The binder covered a mixed surface on a DUF1036 domain-containing protein from Hyphomicrobiales: a helical stretch bearing acidic and aromatic side chains, a tyrosine-bearing loop, and a pair of strands where phenylalanines lay among polar and charged residues.

Target sequence: MRKQSAIHLAGIVIAGCVFSGSATAAPPAGCPTENEVRASVERYILEDWWSPSQRETWQIADVGDFSFGPIKYGSPRYSECPVRMEYSFRVWHNDGRIEETRKGVGETFSFFKNNFDEWRFTVGPS

The starting design was a 93-residue minibinder: MTEEEEELVDRIEELMEEAAEKYPRPSGQYAIRMFGGRRYGFEVLINRIVVLRYKDGEAYYYEYDENGNPKKKKMSLKEALEKAVELLEKYVA

A model of the two together, with the target as the first chain:
């Protein structure tokens, strides 16, 4: 006779609004942080793509004005972390021409650590 | 890069595909990798272990002692690529 369970759990609809990361949002396990993703890509651009020797070869005065889009993580597998991020930067040529480079559309970074504990990545189609 | 160096990189990419076919996932998928691009700078790896690093016009080949400690040797890019191809061919064989 005391089985009249009032439905007193209804009526609270909690909007889950955790789709935005916090200022220190934790990445999936085995993935670089958002800062590590941006730093790794920026470092690659400045130290490898447009290294000092490449700038000299191609008559590049400067590289900068980086813009990084939202970072989207995939499911990590086999110690690789899939990451999608659109990005752009500007290249100043010695002759005054300014070129914008835009990358990352339809591409996935596969982040991993090498044996020196450095974040590295490969890039492929999504 | 010279034409000869480009051909050596082509060979490494072929070996990456051969390793992926020969070794069961997940090891085959990650057996041989390159980070970076031909014109910019790159690393060649076996199972995340750096074998060759090319950066800022300089090439280094990495050898490891029995305790796993690296020994970095600076050499020409051509020499480093030749040594890497030889090692990778043995790895895939």
């Amino acid at each position: 006779m005391r089985k009249q369970s009032a439905i007193h759990l209804a009526g609270i609809v909690i909007a889950g609004c955790v789709f935005s990361g916090s200022a220190t949002a934790a990445p999936p396990a085995g993935c670089p942080t958002e800062n590590e993703v941006r730093a790794s890509v920026e470092r690659y651009i400045l130290e490898d793509w447009w290294s000092p020797s490449q700038r000299e070869t191609w008559q590049i005065a400067d590289v900068g004005d980086f813009s990084f889009g939202p970072i989207k993580y995939g499911s990590p597998r086999y110690s690789e972390c899939p990451v999608r991020m659109e990005y752009s930067f500007r290249v100043w040529h010695n002759d005054g021409r300014i070129e914008e480079t835009r990358k990352g559309v339809g591409e996935t970074f596969s982040f991993f650590k090498n044996n020196f504990d450095e974040w590295r990545f490969t890039v492929g189609p999504s | 890069m010279t034409e000869e160096e480009e051909e050596l990189v082509d060979r490494i990419e072929e070996l990456m595909e051969e390793a992926a076919e020969k070794y069961p996932r997940p090891s085959g998928q990650y057996a041989i990798r390159m980070f970076g691009g031909r014109r910019y700078g790159f690393e060649v790896l076996i199972n995340r272990i750096v074998v060759l690093r090319y950066k800022d016009g300089e090439a280094y080949y990495y050898e490891y002692d029995e305790n796993g400690n690296p020994k970095k040797k600076k050499m020409s890019l051509k020499e480093a690529l030749e040594k890497a191809v030889e090692l990778l061919e043995k790895y895939v064989a």

All structures and binding effects described here were computed, and only experiments could confirm them.

The first design combined R33V and R53Y and was predicted to be neutral. In the binder's strands, Arg33 had formed a salt bridge with target Glu80 and touched Phe112, while Arg53 had paired with target Glu118 close to the like-charged Arg120. Neither replacement kept a steady contact, and the pose shifted. These salt bridges therefore seemed dispensable, at least when the binder could resettle. The starting design was retained.

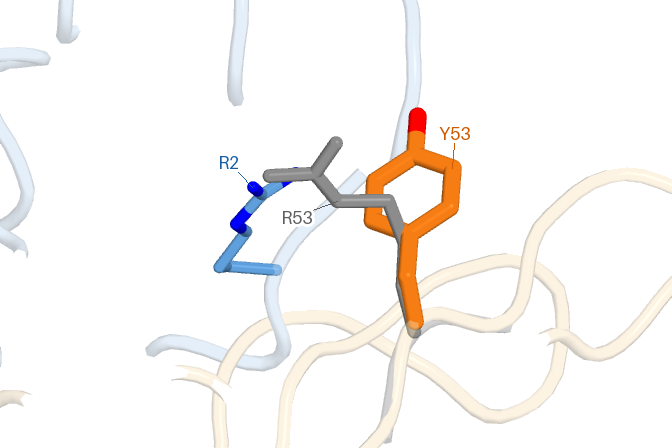
R53Y near target Arg2, with the old binder laid onto the new pose, the old side chain gray, the new one orange and target residues blue. In every panel, a dashed line is a polar contact in that particular model; only those that persist from model to model count as bonds in the text.

G41E ranked lower than the starting design. The binder's loop glycine had made no lasting contact, whereas glutamate brought a negative charge close to target Asp48. Repulsion, or the loss of glycine's backbone freedom, probably outweighed a new contact between binder Tyr40 and target Gln54.

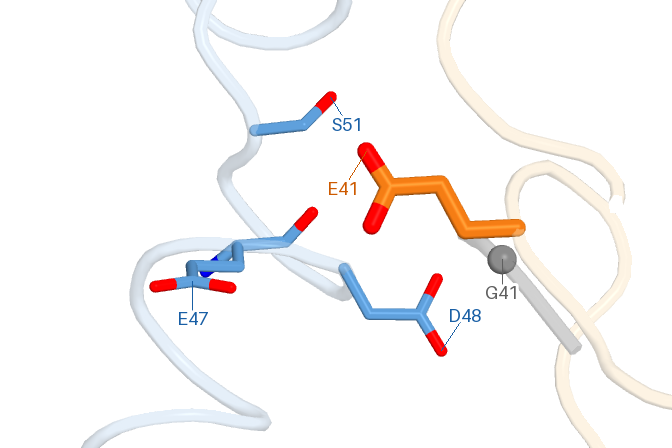
G41E with target Glu47, Asp48 and Ser51.

Together, Y40H, R48K and I49N were predicted to be beneficial. Binder His40 kept the tyrosine's contact with target Trp49 and also reached Gln54. Lys48 gave up the arginine's contacts with target Tyr78, Ser79 and Phe112, settling against Asn114 while preserving the backbone hydrogen bond to Asn115. Asn49 touched target Asn115 as isoleucine had, perhaps making a better polar neighbour. No edit could be credited alone, and all three were carried forward in the best design so far.

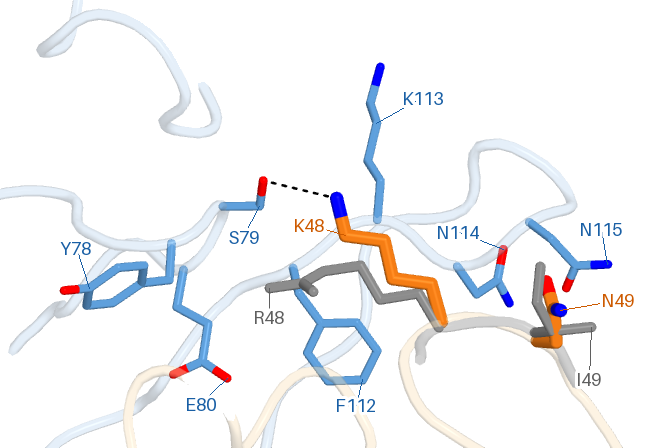
R48K and I49N with target Tyr78, Ser79, Glu80 and Phe112 through Asn115.

For P26A, F35K and V50I, the predicted effect was strongly negative. Binder Pro26 had rested on target Tyr78, Phe35 on Tyr44, Arg120 and Phe121, and Val50 on Asn114 and Phe116. The variant could not be placed reliably, so its contacts were unknown. A lysine beside target Arg120 was one plausible liability.

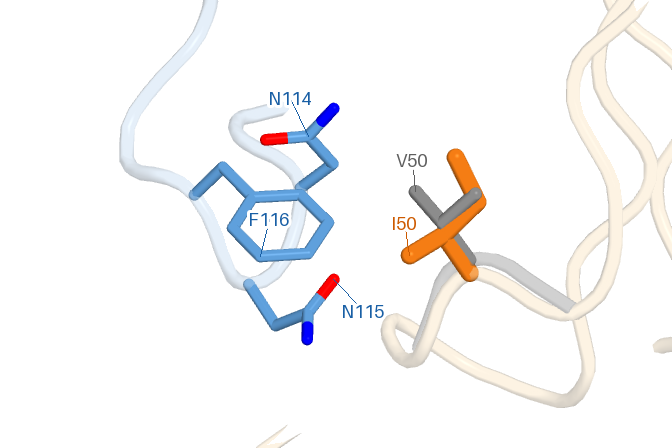
V50I, laid onto the earlier design's pose, with target Asn114, Asn115 and Phe116.

The design with K48G, K55Y and D56G ranked far lower, and its binding mode was uncertain. Besides removing the binder side chain that met target Asn114, it took away Lys55's salt bridge to target Glu47 and Asp56's hydrogen bonds to Ser53. Two new glycines may also have loosened the binder's loops.

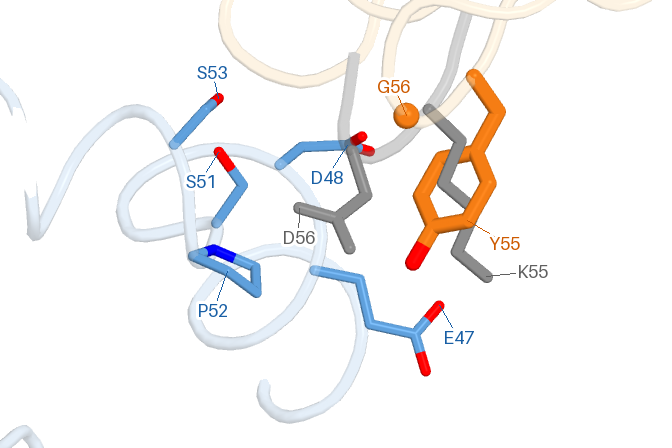
K55Y and D56G with target Glu47, Asp48, Ser51, Pro52 and Ser53.

Pairing F35I with E43K was predicted to be highly deleterious. Binder Glu43, in a strand, had formed a salt bridge with target Arg120, so lysine would turn attraction into repulsion. Isoleucine also replaced the ring that had lain against target Tyr44 and Phe121. No dependable pose emerged, and either edit could have contributed.

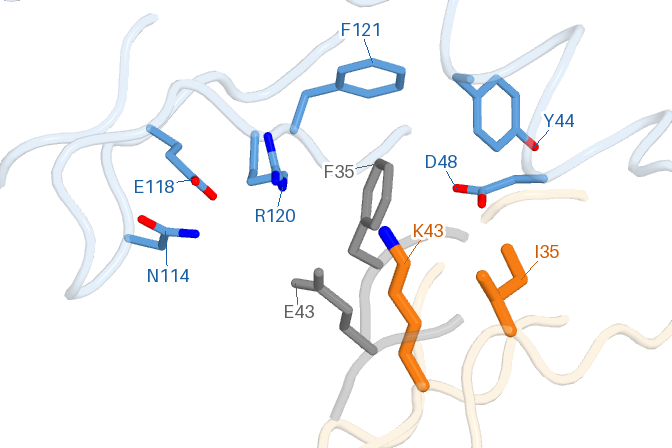
E43K and F35I with target Tyr44, Asn114, Glu118, Arg120 and Phe121.

L45Q alone had a large negative predicted effect. Binder Leu45, in the same strand as Glu43, had leaned on target Phe112. Glutamine still touched that ring and also reached Asn114, but a polar amide was probably a poor substitute for leucine against an aromatic surface. Farther away, binder Asp56 lost its hydrogen bond to the backbone of target Ser53.

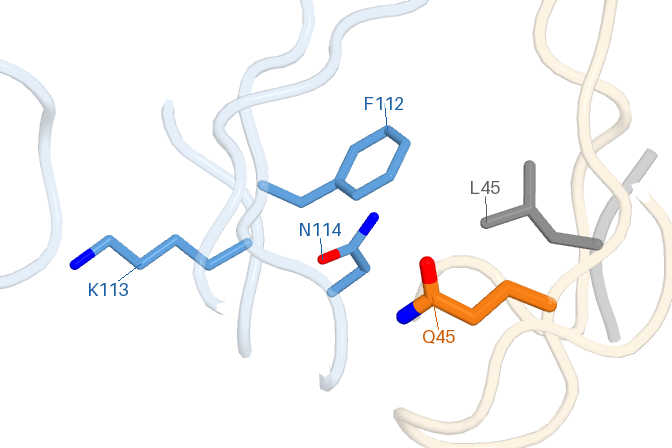
L45Q with target Phe112, Lys113 and Asn114.

R25Y, H40L and V50Y together ranked much lower than the best design so far, with no trustworthy placement on the target. The edits removed binder Arg25's salt bridge to target Glu80, the polar ring beside Trp49 and Gln54, and the compact valine against Asn114 and Phe116. Crowding by tyrosine at binder position 50 was possible but unproven.

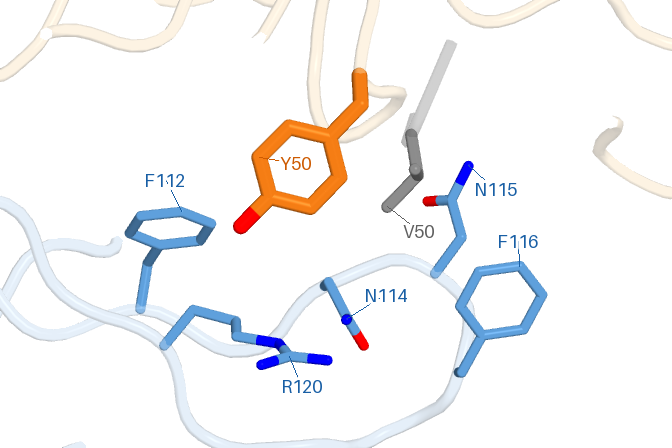
V50Y with target Phe112, Asn114, Asn115, Phe116 and Arg120.

With F35A and R53K, the predicted effect was positive. Binder Ala35 left the phenylalanine's partners, target Tyr44, Arg120 and Phe121, and touched Phe112 instead. Lys53 kept the salt bridge to target Glu118 and remained near Arg120, while binder Lys48 slipped away from Asn114. A smaller side chain at position 35 may have let the strand sit more comfortably, although its effect was not separated from that of Lys53. Both edits joined the best design so far.

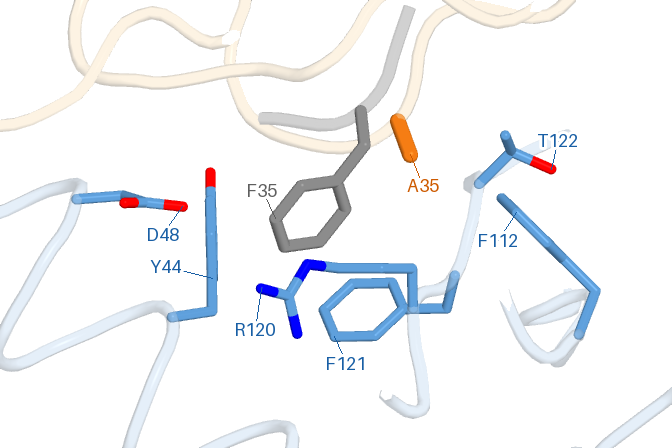
F35A with target Tyr44, Phe112, Arg120, Phe121 and Thr122.

The combination of R33W, E43D and K48Q was predicted to be strongly deleterious. Binder Trp33 lost the salt bridge to target Glu80 and only grazed Phe112, Phe121 and Thr122. Gln48 no longer made the backbone hydrogen bond to target Asn115. Asp43 kept its bonds to target Asn114 and Arg120, but the shorter side chain no longer lay along the arginine. Binder Asp56 also lost its bond to the target Ser53 backbone, so the damage may have been spread across the interface.

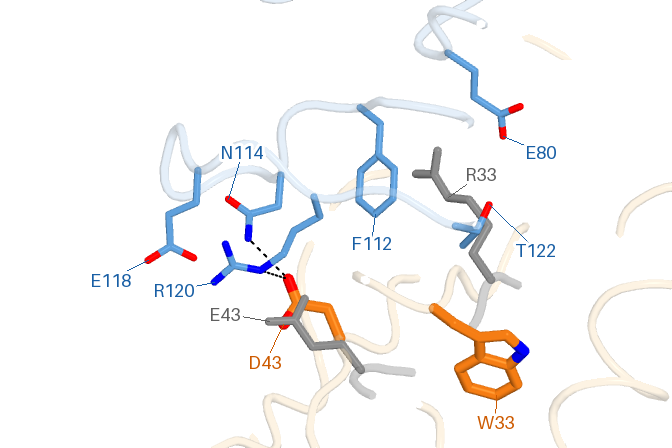
E43D and R33W with target Glu80, Phe112, Asn114, Glu118, Arg120 and Thr122.

The single edit D56K ranked lower. The binder's loop aspartate had nestled against target Ser51 and Pro52, hydrogen bonding to Ser51 and to both the side chain and backbone of Ser53. Lysine, which cannot accept such bonds through its side chain, merely brushed target Glu47. New backbone hydrogen bonds from binder Gly36 to target Phe121, and from Arg39 and His40 to Asp48, apparently did not compensate.

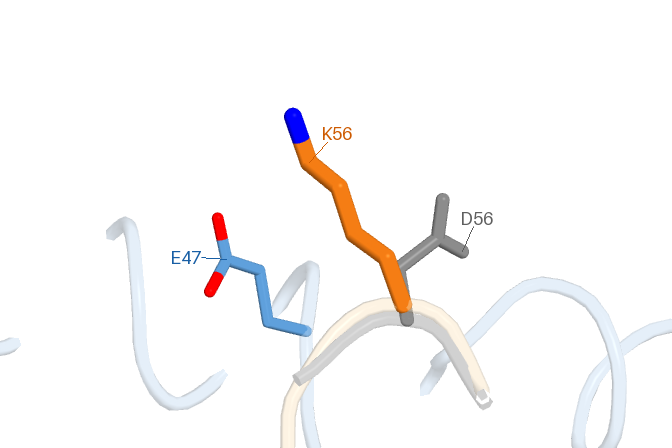
D56K with target Glu47, the old binder laid onto the new pose.

G36P was predicted to be beneficial. The binder's loop glycine had only skimmed target Tyr44 and Phe121, whereas proline sat against both rings. It probably supplied missing nonpolar surface while stiffening the loop. Binder Lys48 also regained target Asn114, although Lys55 came near the like-charged target Arg43. Pro36 was carried forward in the best design so far.

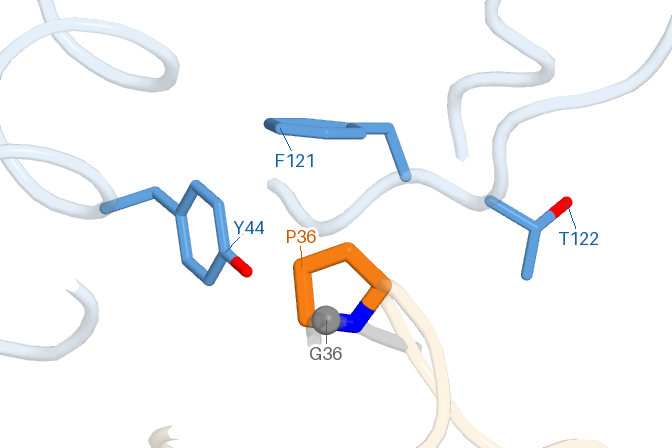
G36P with target Tyr44, Phe121 and Thr122.

Introducing S27T, Y30Q and H40L gave a sharply negative predicted effect. In the binder's second helix, Thr27 lost serine's contact with target Tyr78, and Gln30 kept only a faint hold on Tyr78 and Glu80, where tyrosine had fitted closely. Leu40 touched target Gln54 but lost histidine's hydrogen bond to it and the contact with Trp49. Binder Arg25 moved onto target Tyr78, evidently without offsetting losses in two separate patches.

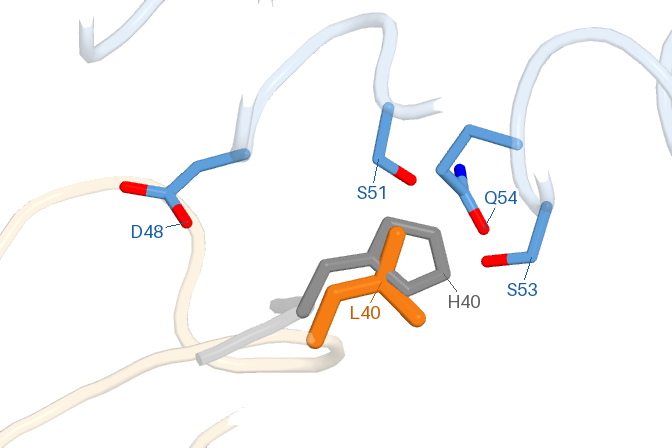
H40L with target Asp48, Ser51, Ser53 and Gln54, the old binder laid onto the new pose.

On its own, E43R ranked far lower. Binder Glu43 had hydrogen bonded to target Asn114 and paired with Arg120, despite the nearby Glu118. The arginine variant's position on the target was unresolved, but the result agreed with the earlier design containing Lys43 and suggested that this site disfavored positive charge.

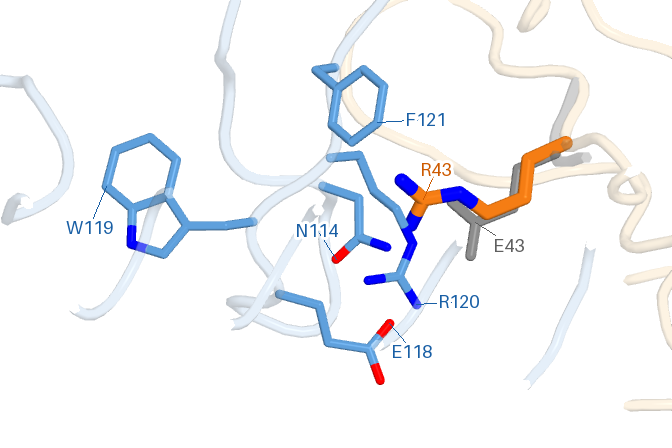
E43R, laid onto the earlier design's pose, with target Asn114, Glu118, Arg120 and Phe121.

L45M was predicted to be markedly deleterious. Binder Leu45 by now touched both target Phe112 and Asn114. Methionine kept only Phe112, and binder Lys48 also lost Asn114. Since glutamine and methionine both fared badly, hydrophobicity alone seemed insufficient, and leucine's branched shape probably mattered.

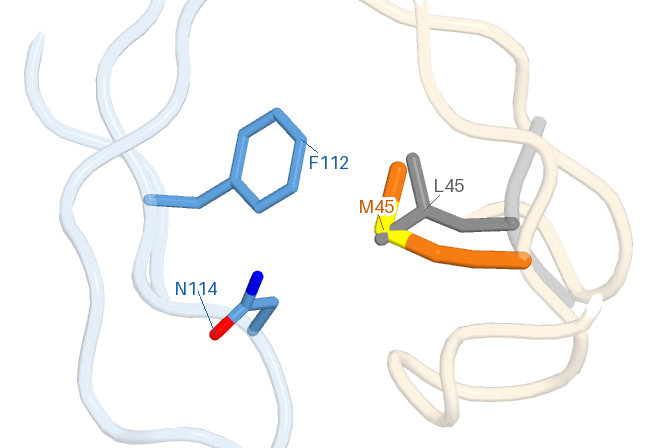
L45M with target Phe112 and Asn114.

For M34Q, the predicted effect was negative and large. Binder Met34, in a strand, had made only glancing contact with target Thr122. Gln34 met target Tyr44 and formed a backbone hydrogen bond to it, and binder Arg25 and Lys53 gained contacts with Tyr78 and Glu118, respectively. However, binder Tyr30 left target Tyr78 and Lys48 left Asn114. This mixed exchange did not clearly explain so large a drop.

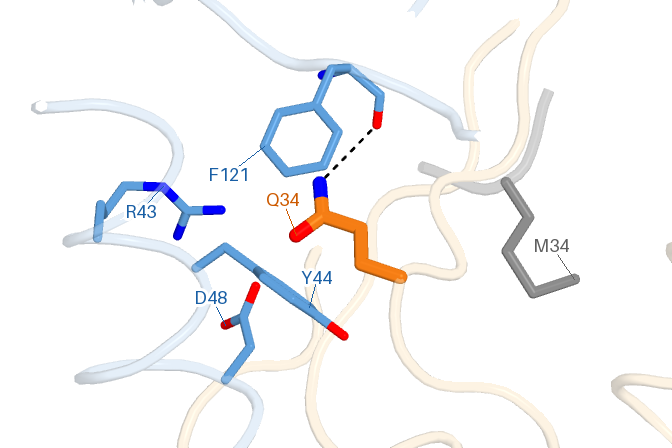
M34Q with target Arg43, Tyr44, Asp48 and Phe121, the old binder laid onto the new pose.

P26I was predicted to be neutral. Proline in the binder's second helix had rested against target Tyr78, and isoleucine touched it only lightly. That contact apparently tolerated some loosening, and the edit was not kept.

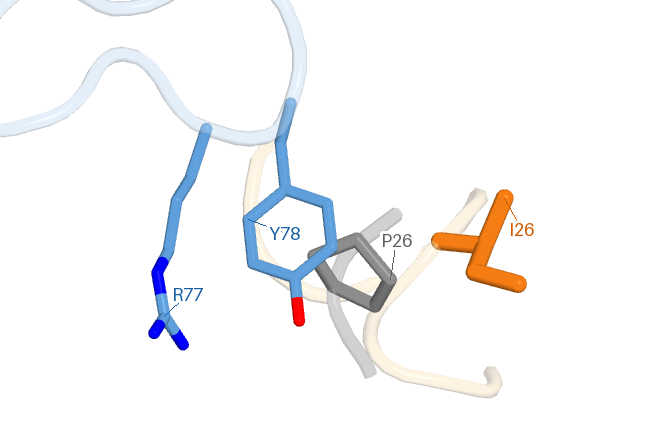
P26I with target Arg77 and Tyr78.

The best design overall carried F35A, G36P, Y40H, R48K, I49N and R53K. It ranked far higher than the start, with a confidently predicted interface.

Final sequence: MTEEEEELVDRIEELMEEAAEKYPRPSGQYAIRMAPGRRHGFEVLINKNVVLKYKDGEAYYYEYDENGNPKKKKMSLKEALEKAVELLEKYVA

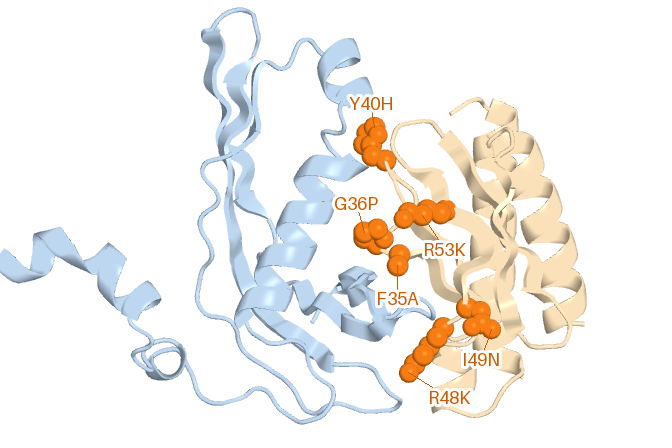
The final complex, with the target pale blue, the binder pale orange and the side chains that differ from the start as orange spheres.

For this target, the predictions favored an acidic side chain at binder position 43, facing target Arg120 and Asn114, and leucine at 45 against Phe112. They also favored proline at 36 against target Tyr44 and Phe121, and aspartate at 56 to bond with Ser51 and Ser53. Support was less direct, coming from combined edits, for a small residue at binder position 35, histidine at 40 beside target Trp49 and Gln54, tyrosine at 30 on Tyr78, and Lys48, Asn49 and Val50 along the target's Asn114 to Phe116 segment. Binder positions 26, 33 and 53 appeared more forgiving. The predictions argued against positive charge at binder positions 43 and 56, glutamate at 41 near target Asp48, unbranched substitutes for Leu45, and glutamine in place of Met34.